Editing a minibinder against nicotianamine synthase

The target was a nicotianamine synthase protein from Anaerobranca.

Target sequence: MDFWDICKTTNFFEKILVKVPLFSILYLLFYKKAVETEWEFAGLLTEDKVLFIGGGAIPYSAIILSNKVKHITVIDNDKKSVNLAKKIINYFRINNITINYENGQYVNPKDYDVIFLPLQAQPKNKILANIKSHCHENTKILMRIPKKAFTKFYTPIKDLAIKNYKEKAVNQLTYNKIIMFYPGDIKNE

Starting binder sequence: DYKTLLELLKQFADAINNGGSKEKIKDLASRVIKKAKELFDGDSEKVKLLADHVYYPVFLSEIANQ

Modelled complex:
């Protein structure tokens, strides 16, 4: 049963809309279709353990994915973002998401089946170096690619040493593509 | 009612994602905030937080359409 099926009951609406921040519902509505496209593209499994690097204060991707995978760990290096994200997860009563204050350059990525890199995961070159050095060879790495209008705010993909990847178009406000690759596809530098 | 607010929120998100006109997006934003004020009259912080986050994707949509 997905979130929207549960939200159709009148009693559930009253209990949930009173308690949750309305903006978090807006963010889920805004990103739901794109994240589901990414889930299908990547072939994520119900037994997968996912690491999300740079989840931000509103971890909408983790919330949307939470009933599709075994566990999601979200990290962020901004303590205020971590604290707000924990509050948001509690509002939605999700028990398979862990939110940690950590740096993507130094986190241990070894025990995850999938690593997700949103636009705000920075610096991407150092995060990718950590992944190349420590991940199992079969770990799927997913990376969102910003629209042209927003590329000046993020590390350009052309500056990243990724030799082989699959790609999927995704219709979103700040990004239009997700790519998938493996640690072996990250070039030595 | 609460269903109406949820449907307005959905229409607003769809308009942003599908490249709706500036006029349509602003109209939906206004209607979302108005309905939220009607439903949550005694909780001005809830309405204020929603309003703040409604205008952020409007701003990003304008940047993306340049």
């Amino acid at each position: 049963m997905d979130f929207w099926d549960i939200c159709k009951t009148t009693n559930f609406f009253e209990k949930i809309l009173v308690k949750v921040p309305l903006f978090s519902i807006l963010y889920l509505l805004f990103y739901k279709k794109a994240v589901e496209t990414e889930w299908e593209f990547a072939g994520l499994l119900t037994e997968d353990k996912v690491l999300f690097i740079g989840g931000g204060a509103i971890p909408y991707s983790a919330i949307i994915l939470s009933n599709k995978v075994k566990h999601i760990t979200v990290i962020d290096n901004d303590k205020k973002s971590v604290n707000l994200a924990k509050k948001i997860i509690n509002y939605f009563r999700i028990n398979n998401i862990t939110i940690n204050y950590e740096n993507g350059q130094y986190v241990n990525p070894k025990d995850y089946d999938v690593i997700f890199l949103p636009l705000q995961a920075q610096p991407k070159n150092k995060i990718l170096a950590n992944i190349k050095s420590h991940c199992h060879e079969n770990t799927k790495i997913l990376m969102r690619i910003p629209k042209k209008a927003f590329t000046k705010f993020y590390t350009p993909i052309k500056d990243l040493a990724i030799k082989n990847y699959k790609e999927k178009a995704v219709n979103q406000l700040t990004y239009n593509k997700i790519i998938m690759f493996y640690p072996g596809d990250i070039k030595n530098e | 009612d609460y269903k109406t607010l949820l449907e307005l929120l959905k229409q607003f998100a769809d308009a942003i994602n599908n490249g709706g006109s500036k006029e349509k997006i602003k109209d939906l934003a206004s209607r979302v905030i108005k309905k939220a004020k009607e439903l949550f009259d005694g909780d001005s912080e809830k309405v204020k937080l929603l309003a703040d986050h409604v205008y952020y994707p409007v701003f990003l949509s304008e940047i993306a359409n340049q």

Every structure and binding outcome here came from computation, and none was measured.

The first step made Leu6Ala/Ile63Val, trimming side chains in the binder's first and third helices. The starting design, our parent, had no reliable placement on the target, so neither residue had known partners. Predicted affinity decreased. The variant was also unplaced, leaving no contacts to explain why.

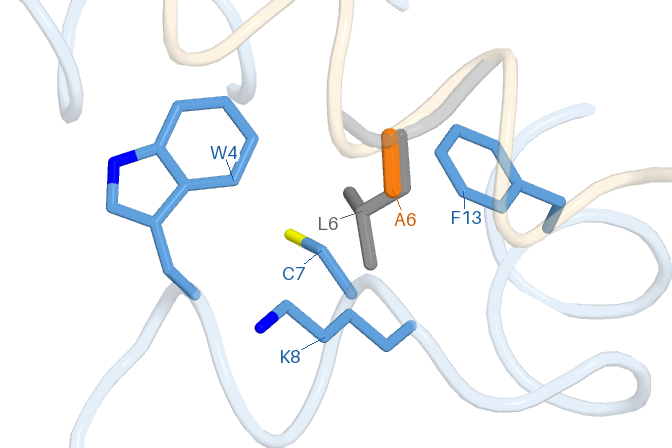
Leu6Ala near target Trp4, Cys7, Lys8 and Phe13, with the old binder overlaid on the new pose; old side chains are gray, new ones orange and target residues blue. Throughout, dashed lines are the polar contacts of just the one model drawn; the discussion ignores those that don't recur across predictions.

The second step, Ile63Ala, cut the same isoleucine back to a methyl group. Again predicted affinity fell. No dependable pose emerged, though losing hydrophobic surface may have mattered.

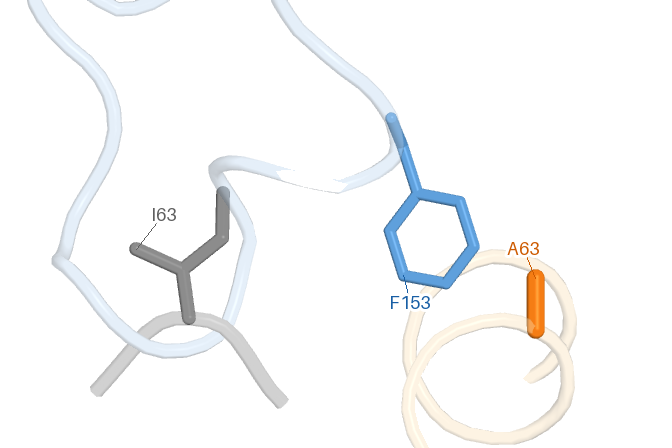
Ile63Ala near target Phe153, with the old binder overlaid on the new pose.

Leu50Tyr put an aromatic ring in the third helix, at another position without known partners. This lowered predicted affinity, and the binder's location remained too uncertain to give a reason.

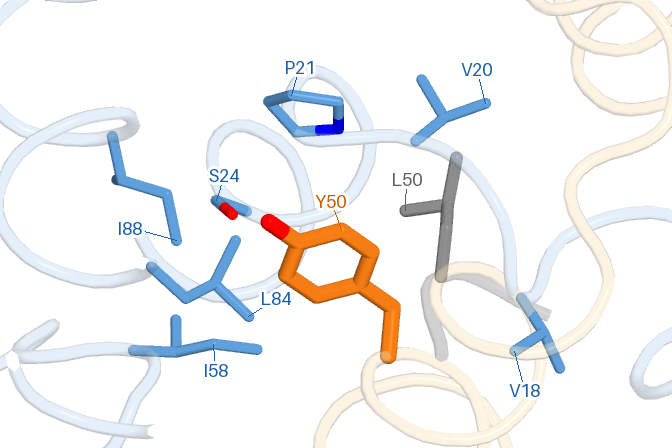
Leu50Tyr near target Val18, Val20 and Pro21, with the old binder overlaid on the new pose.

Leu50Ile kept that leucine's size but moved its branch toward the backbone. Predicted affinity decreased, still without a settled pose. Isoleucine generally suits helices less well, which may have contributed.

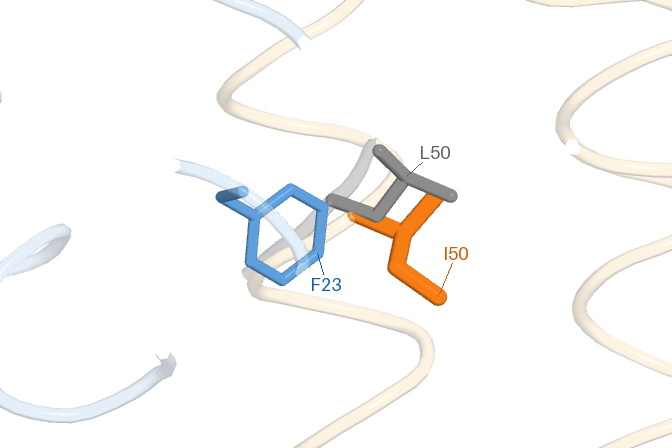
Leu50Ile near target Phe23, with the old binder overlaid on the new pose.

Next came Leu60Tyr/Ile63Met, at the end of the third helix, where contacts were likewise unknown. The pair reduced predicted affinity. With no trustworthy complex, neither edit could be singled out.

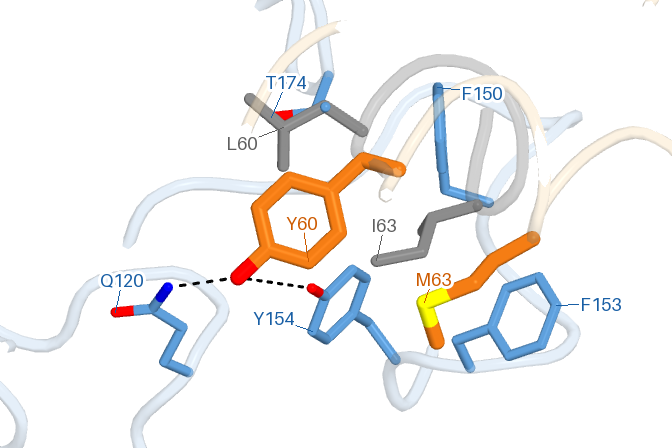
Leu60Tyr/Ile63Met near target Phe150, Phe153 and Tyr154, with the old binder overlaid on the new pose.

Leu6Gln replaced the first-helix leucine, still without assigned partners, with a polar amide. Predicted affinity went down. Placement stayed uncertain, so a need for hydrophobicity here was only a guess.

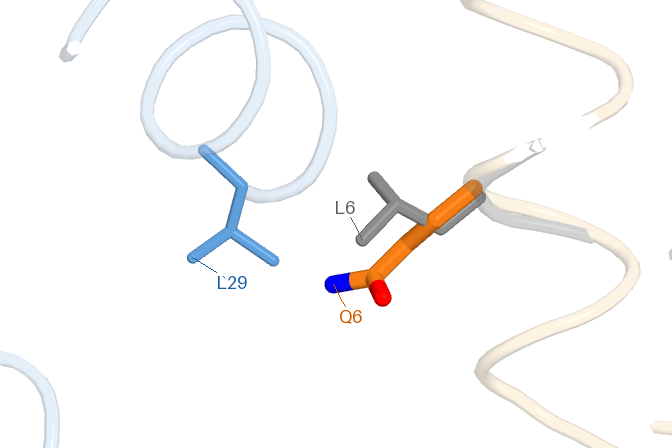
Leu6Gln near target Leu29, with the old binder overlaid on the new pose.

The seventh step, Gly20Ala/Lys46Gln, changed a loop glycine and a third-helix lysine in the still unplaced starting design. Predicted affinity increased, and this became the parent. The binder now had a credible pose, with Gln46 against target Leu22 and Ala20 making no consistent contact. Removing a charge beside a hydrophobic residue may have helped, as might stiffening the loop, but the edits were never separated.

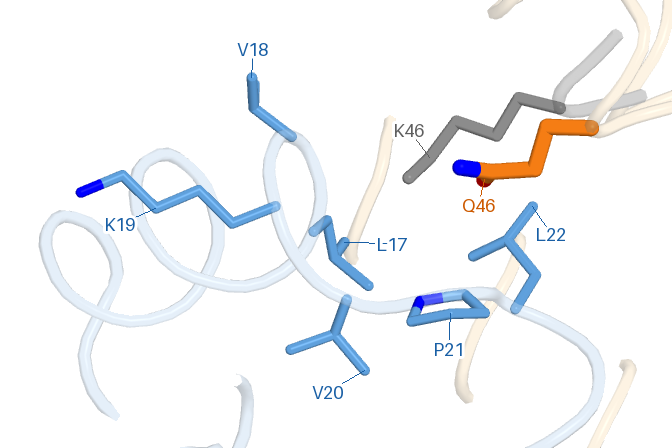
Lys46Gln with target Leu17, Val20, Pro21 and Leu22.

Ala13Met lengthened a first-helix residue that lay against target Leu29 and Phe30. The result was a large decrease in predicted affinity. The binder lost its defined placement, suggesting that the helix sat too close to the target here to accommodate methionine.

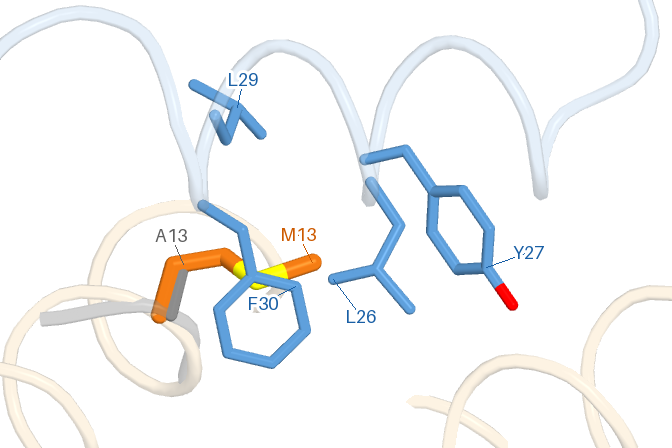
Ala13Met overlaid on the parent's pose, with target Leu26, Leu29 and Phe30.

Leu50His altered a leucine that now touched target Leu22. Predicted affinity dropped sharply, and the pose became unreliable. A polar ring probably suited this greasy spot poorly. Since tyrosine and isoleucine had also lost ground in the starting design, leucine's shape seemed to matter as well as its hydrophobicity.

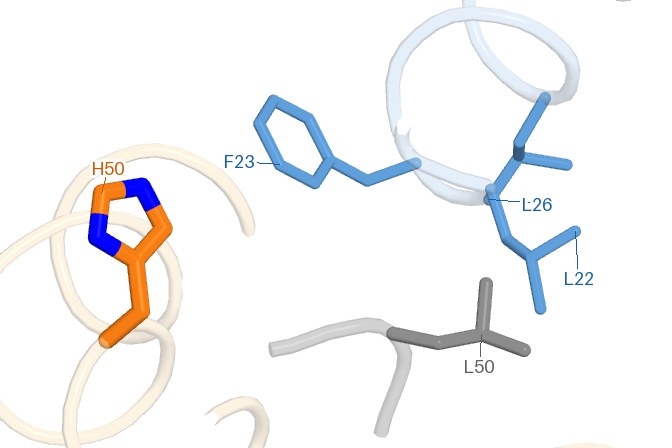
Leu50His overlaid on the parent's pose, with target Leu22, Phe23 and Leu26.

Gln46Tyr exchanged the glutamine beside target Leu22 for an aromatic residue. Predicted affinity declined. The complex was no longer well defined, perhaps because a rigid ring could not fit where the flexible amide had.

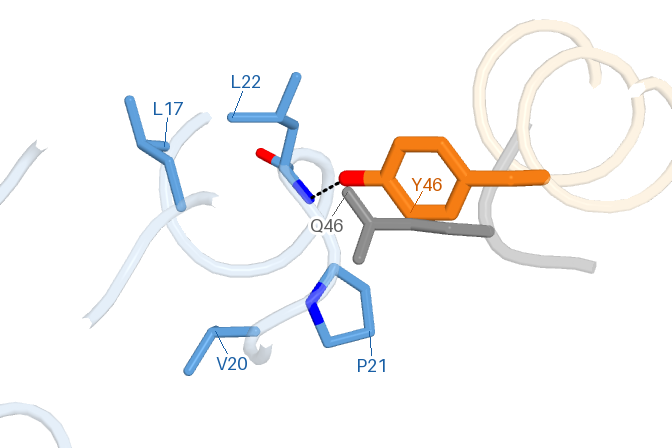
Gln46Tyr with target Leu17, Val20, Pro21 and Leu22.

Pro57Phe replaced a proline within the third helix that touched target Phe30. Predicted affinity increased greatly, and the edit was carried forward. Phe57 met target Leu26, Tyr27, Phe30 and Tyr31. Elsewhere, binder Leu6 reached target Leu17, binder Ile16 reached target Leu173, and Gln46 formed a hydrogen bond to the backbone of target Leu22. The ring probably filled an aromatic hollow, while removing proline, which cannot donate a backbone hydrogen bond, may also have steadied the helix.

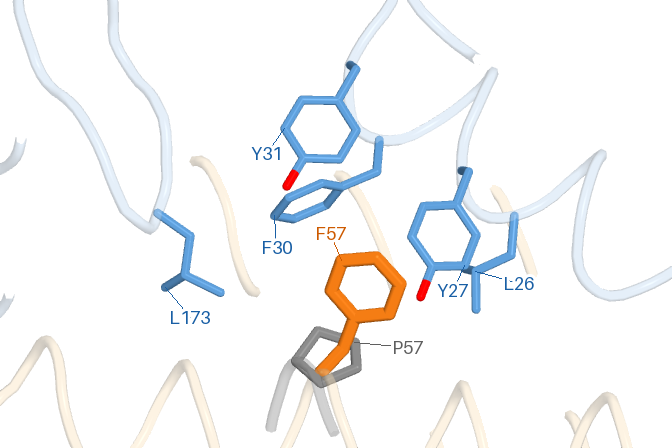
Pro57Phe with target Leu26, Tyr27, Phe30 and Tyr31.

The twelfth step was Phe12Tyr/His53Asp. In the parent, first-helix Phe12 touched target Leu26, while third-helix His53 rested against target Phe23 and Tyr27 and hydrogen-bonded to the latter. There was a steep decrease in predicted affinity. Tyr12 kept Leu26 and added Phe30, but Asp53 lost both Phe23 and the hydrogen bond. Binder Leu5 gained target Leu22, whereas Leu6 left target Leu17 and Phe57 left target Tyr31. Either added polar group could have been costly in these hydrophobic surroundings.

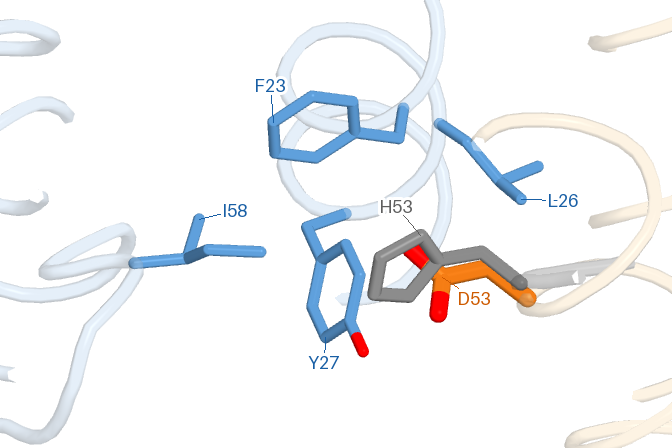
His53Asp, from the paired edit, with target Phe23, Leu26, Tyr27 and Ile58.

Leu6Ile/Phe40Arg changed two binder residues that shared target Leu17. Leu6 also touched target Phe13, and Phe40, in a loop, also touched target Leu22. Predicted affinity decreased. Ile6 retained only Phe13 and Arg40 only Leu22. Binder Tyr2 lost target Glu14, although Leu50 gained target Phe23. Uncovering Leu17 was a plausible cause, but the blame could not be divided between the edits.

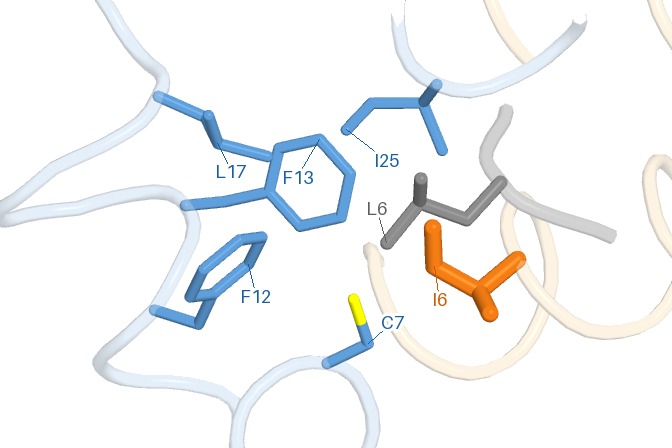
Leu6Ile with target Phe12, Phe13, Leu17 and Ile25.

His53Asp was then made alone, removing the ring that lay against target Phe23 and Tyr27 and hydrogen-bonded to Tyr27. Predicted affinity fell steeply, so this edit was enough for a large loss without Phe12Tyr. Asp53 still touched both aromatics but made no hydrogen bond. Binder Leu6 and Phe40 lost target Leu17, while Leu5 gained target Leu22. A short, charged carboxylate was probably a poor substitute for a ring offering both a flat face and a polar bond.

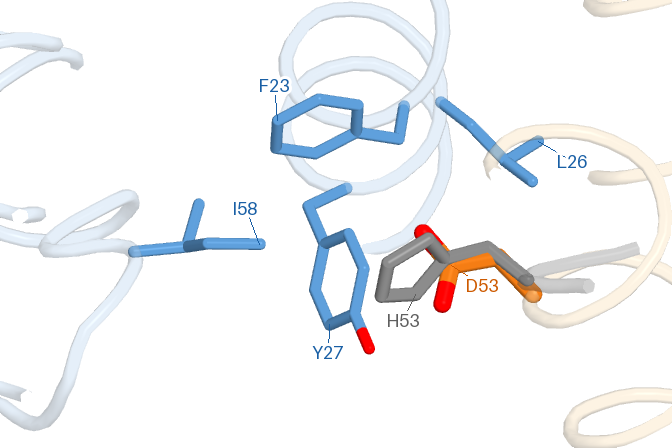
His53Asp alone, with target Phe23, Leu26, Tyr27 and Ile58.

Leu9Met changed a first-helix leucine in contact with target Leu26. Predicted affinity rose, making this the new parent. Met9 kept Leu26 and extended to target Ile25 and Leu29. Binder Phe12 gained target Phe30, while binder Asn17 lost its packing against that residue. The longer, unbranched side chain apparently followed the hydrophobic face of the target helix better.

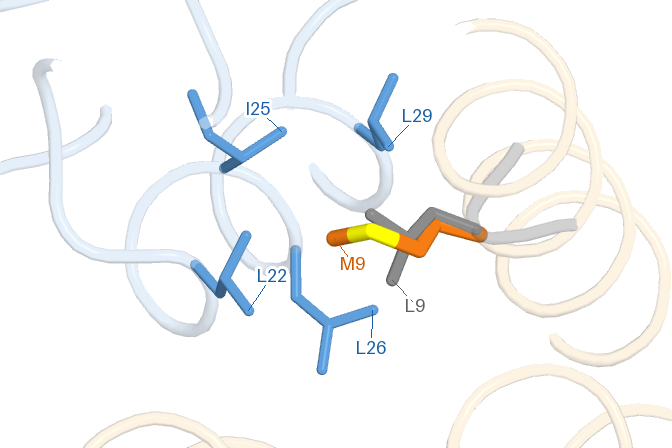
Leu9Met with target Leu22, Ile25, Leu26 and Leu29.

That design was the best overall. It carried Leu9Met/Gly20Ala/Lys46Gln/Pro57Phe, and had a confidently modelled interface and far higher predicted affinity than the start.

Final binder sequence: DYKTLLELMKQFADAINNGASKEKIKDLASRVIKKAKELFDGDSEQVKLLADHVYYFVFLSEIANQ

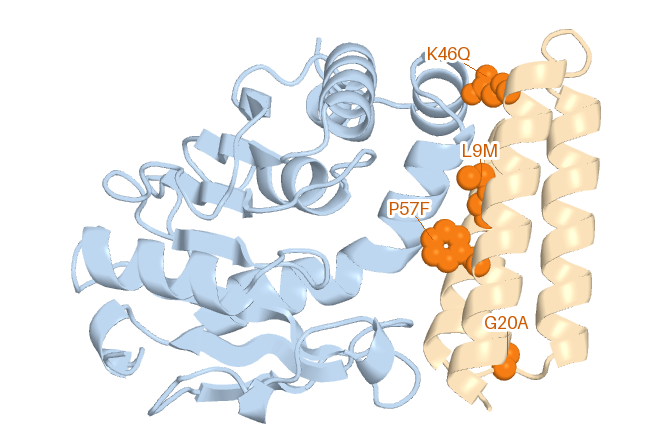
The final complex, with the target pale blue, the binder pale orange and side chains differing from the start as orange spheres.

So what did this target want? The predictions favored hydrophobic cover from the binder's first and third helices over the target helix running from Leu22 to Tyr31. On the binder, that meant phenylalanine at 57 among the target's aromatics, flexible methionine at 9, small alanine at 13 and leucine at 50. Polar residues had a place where they could hydrogen-bond, with His53 engaging target Tyr27 and Gln46 the backbone of target Leu22.

Around that core, binder Leu6 and Phe40 covered target Leu17, and binder Leu60 and Ile63 lay against target Phe150, though the evidence for these preferences came from paired edits or uncertain poses. Binder Asn17 and Asn18 hydrogen-bonded to target Asn171 but were never varied. The predictions argued against extra bulk at 13, tyrosine at 46, replacing Leu50, a negative charge at 53 and proline at 57.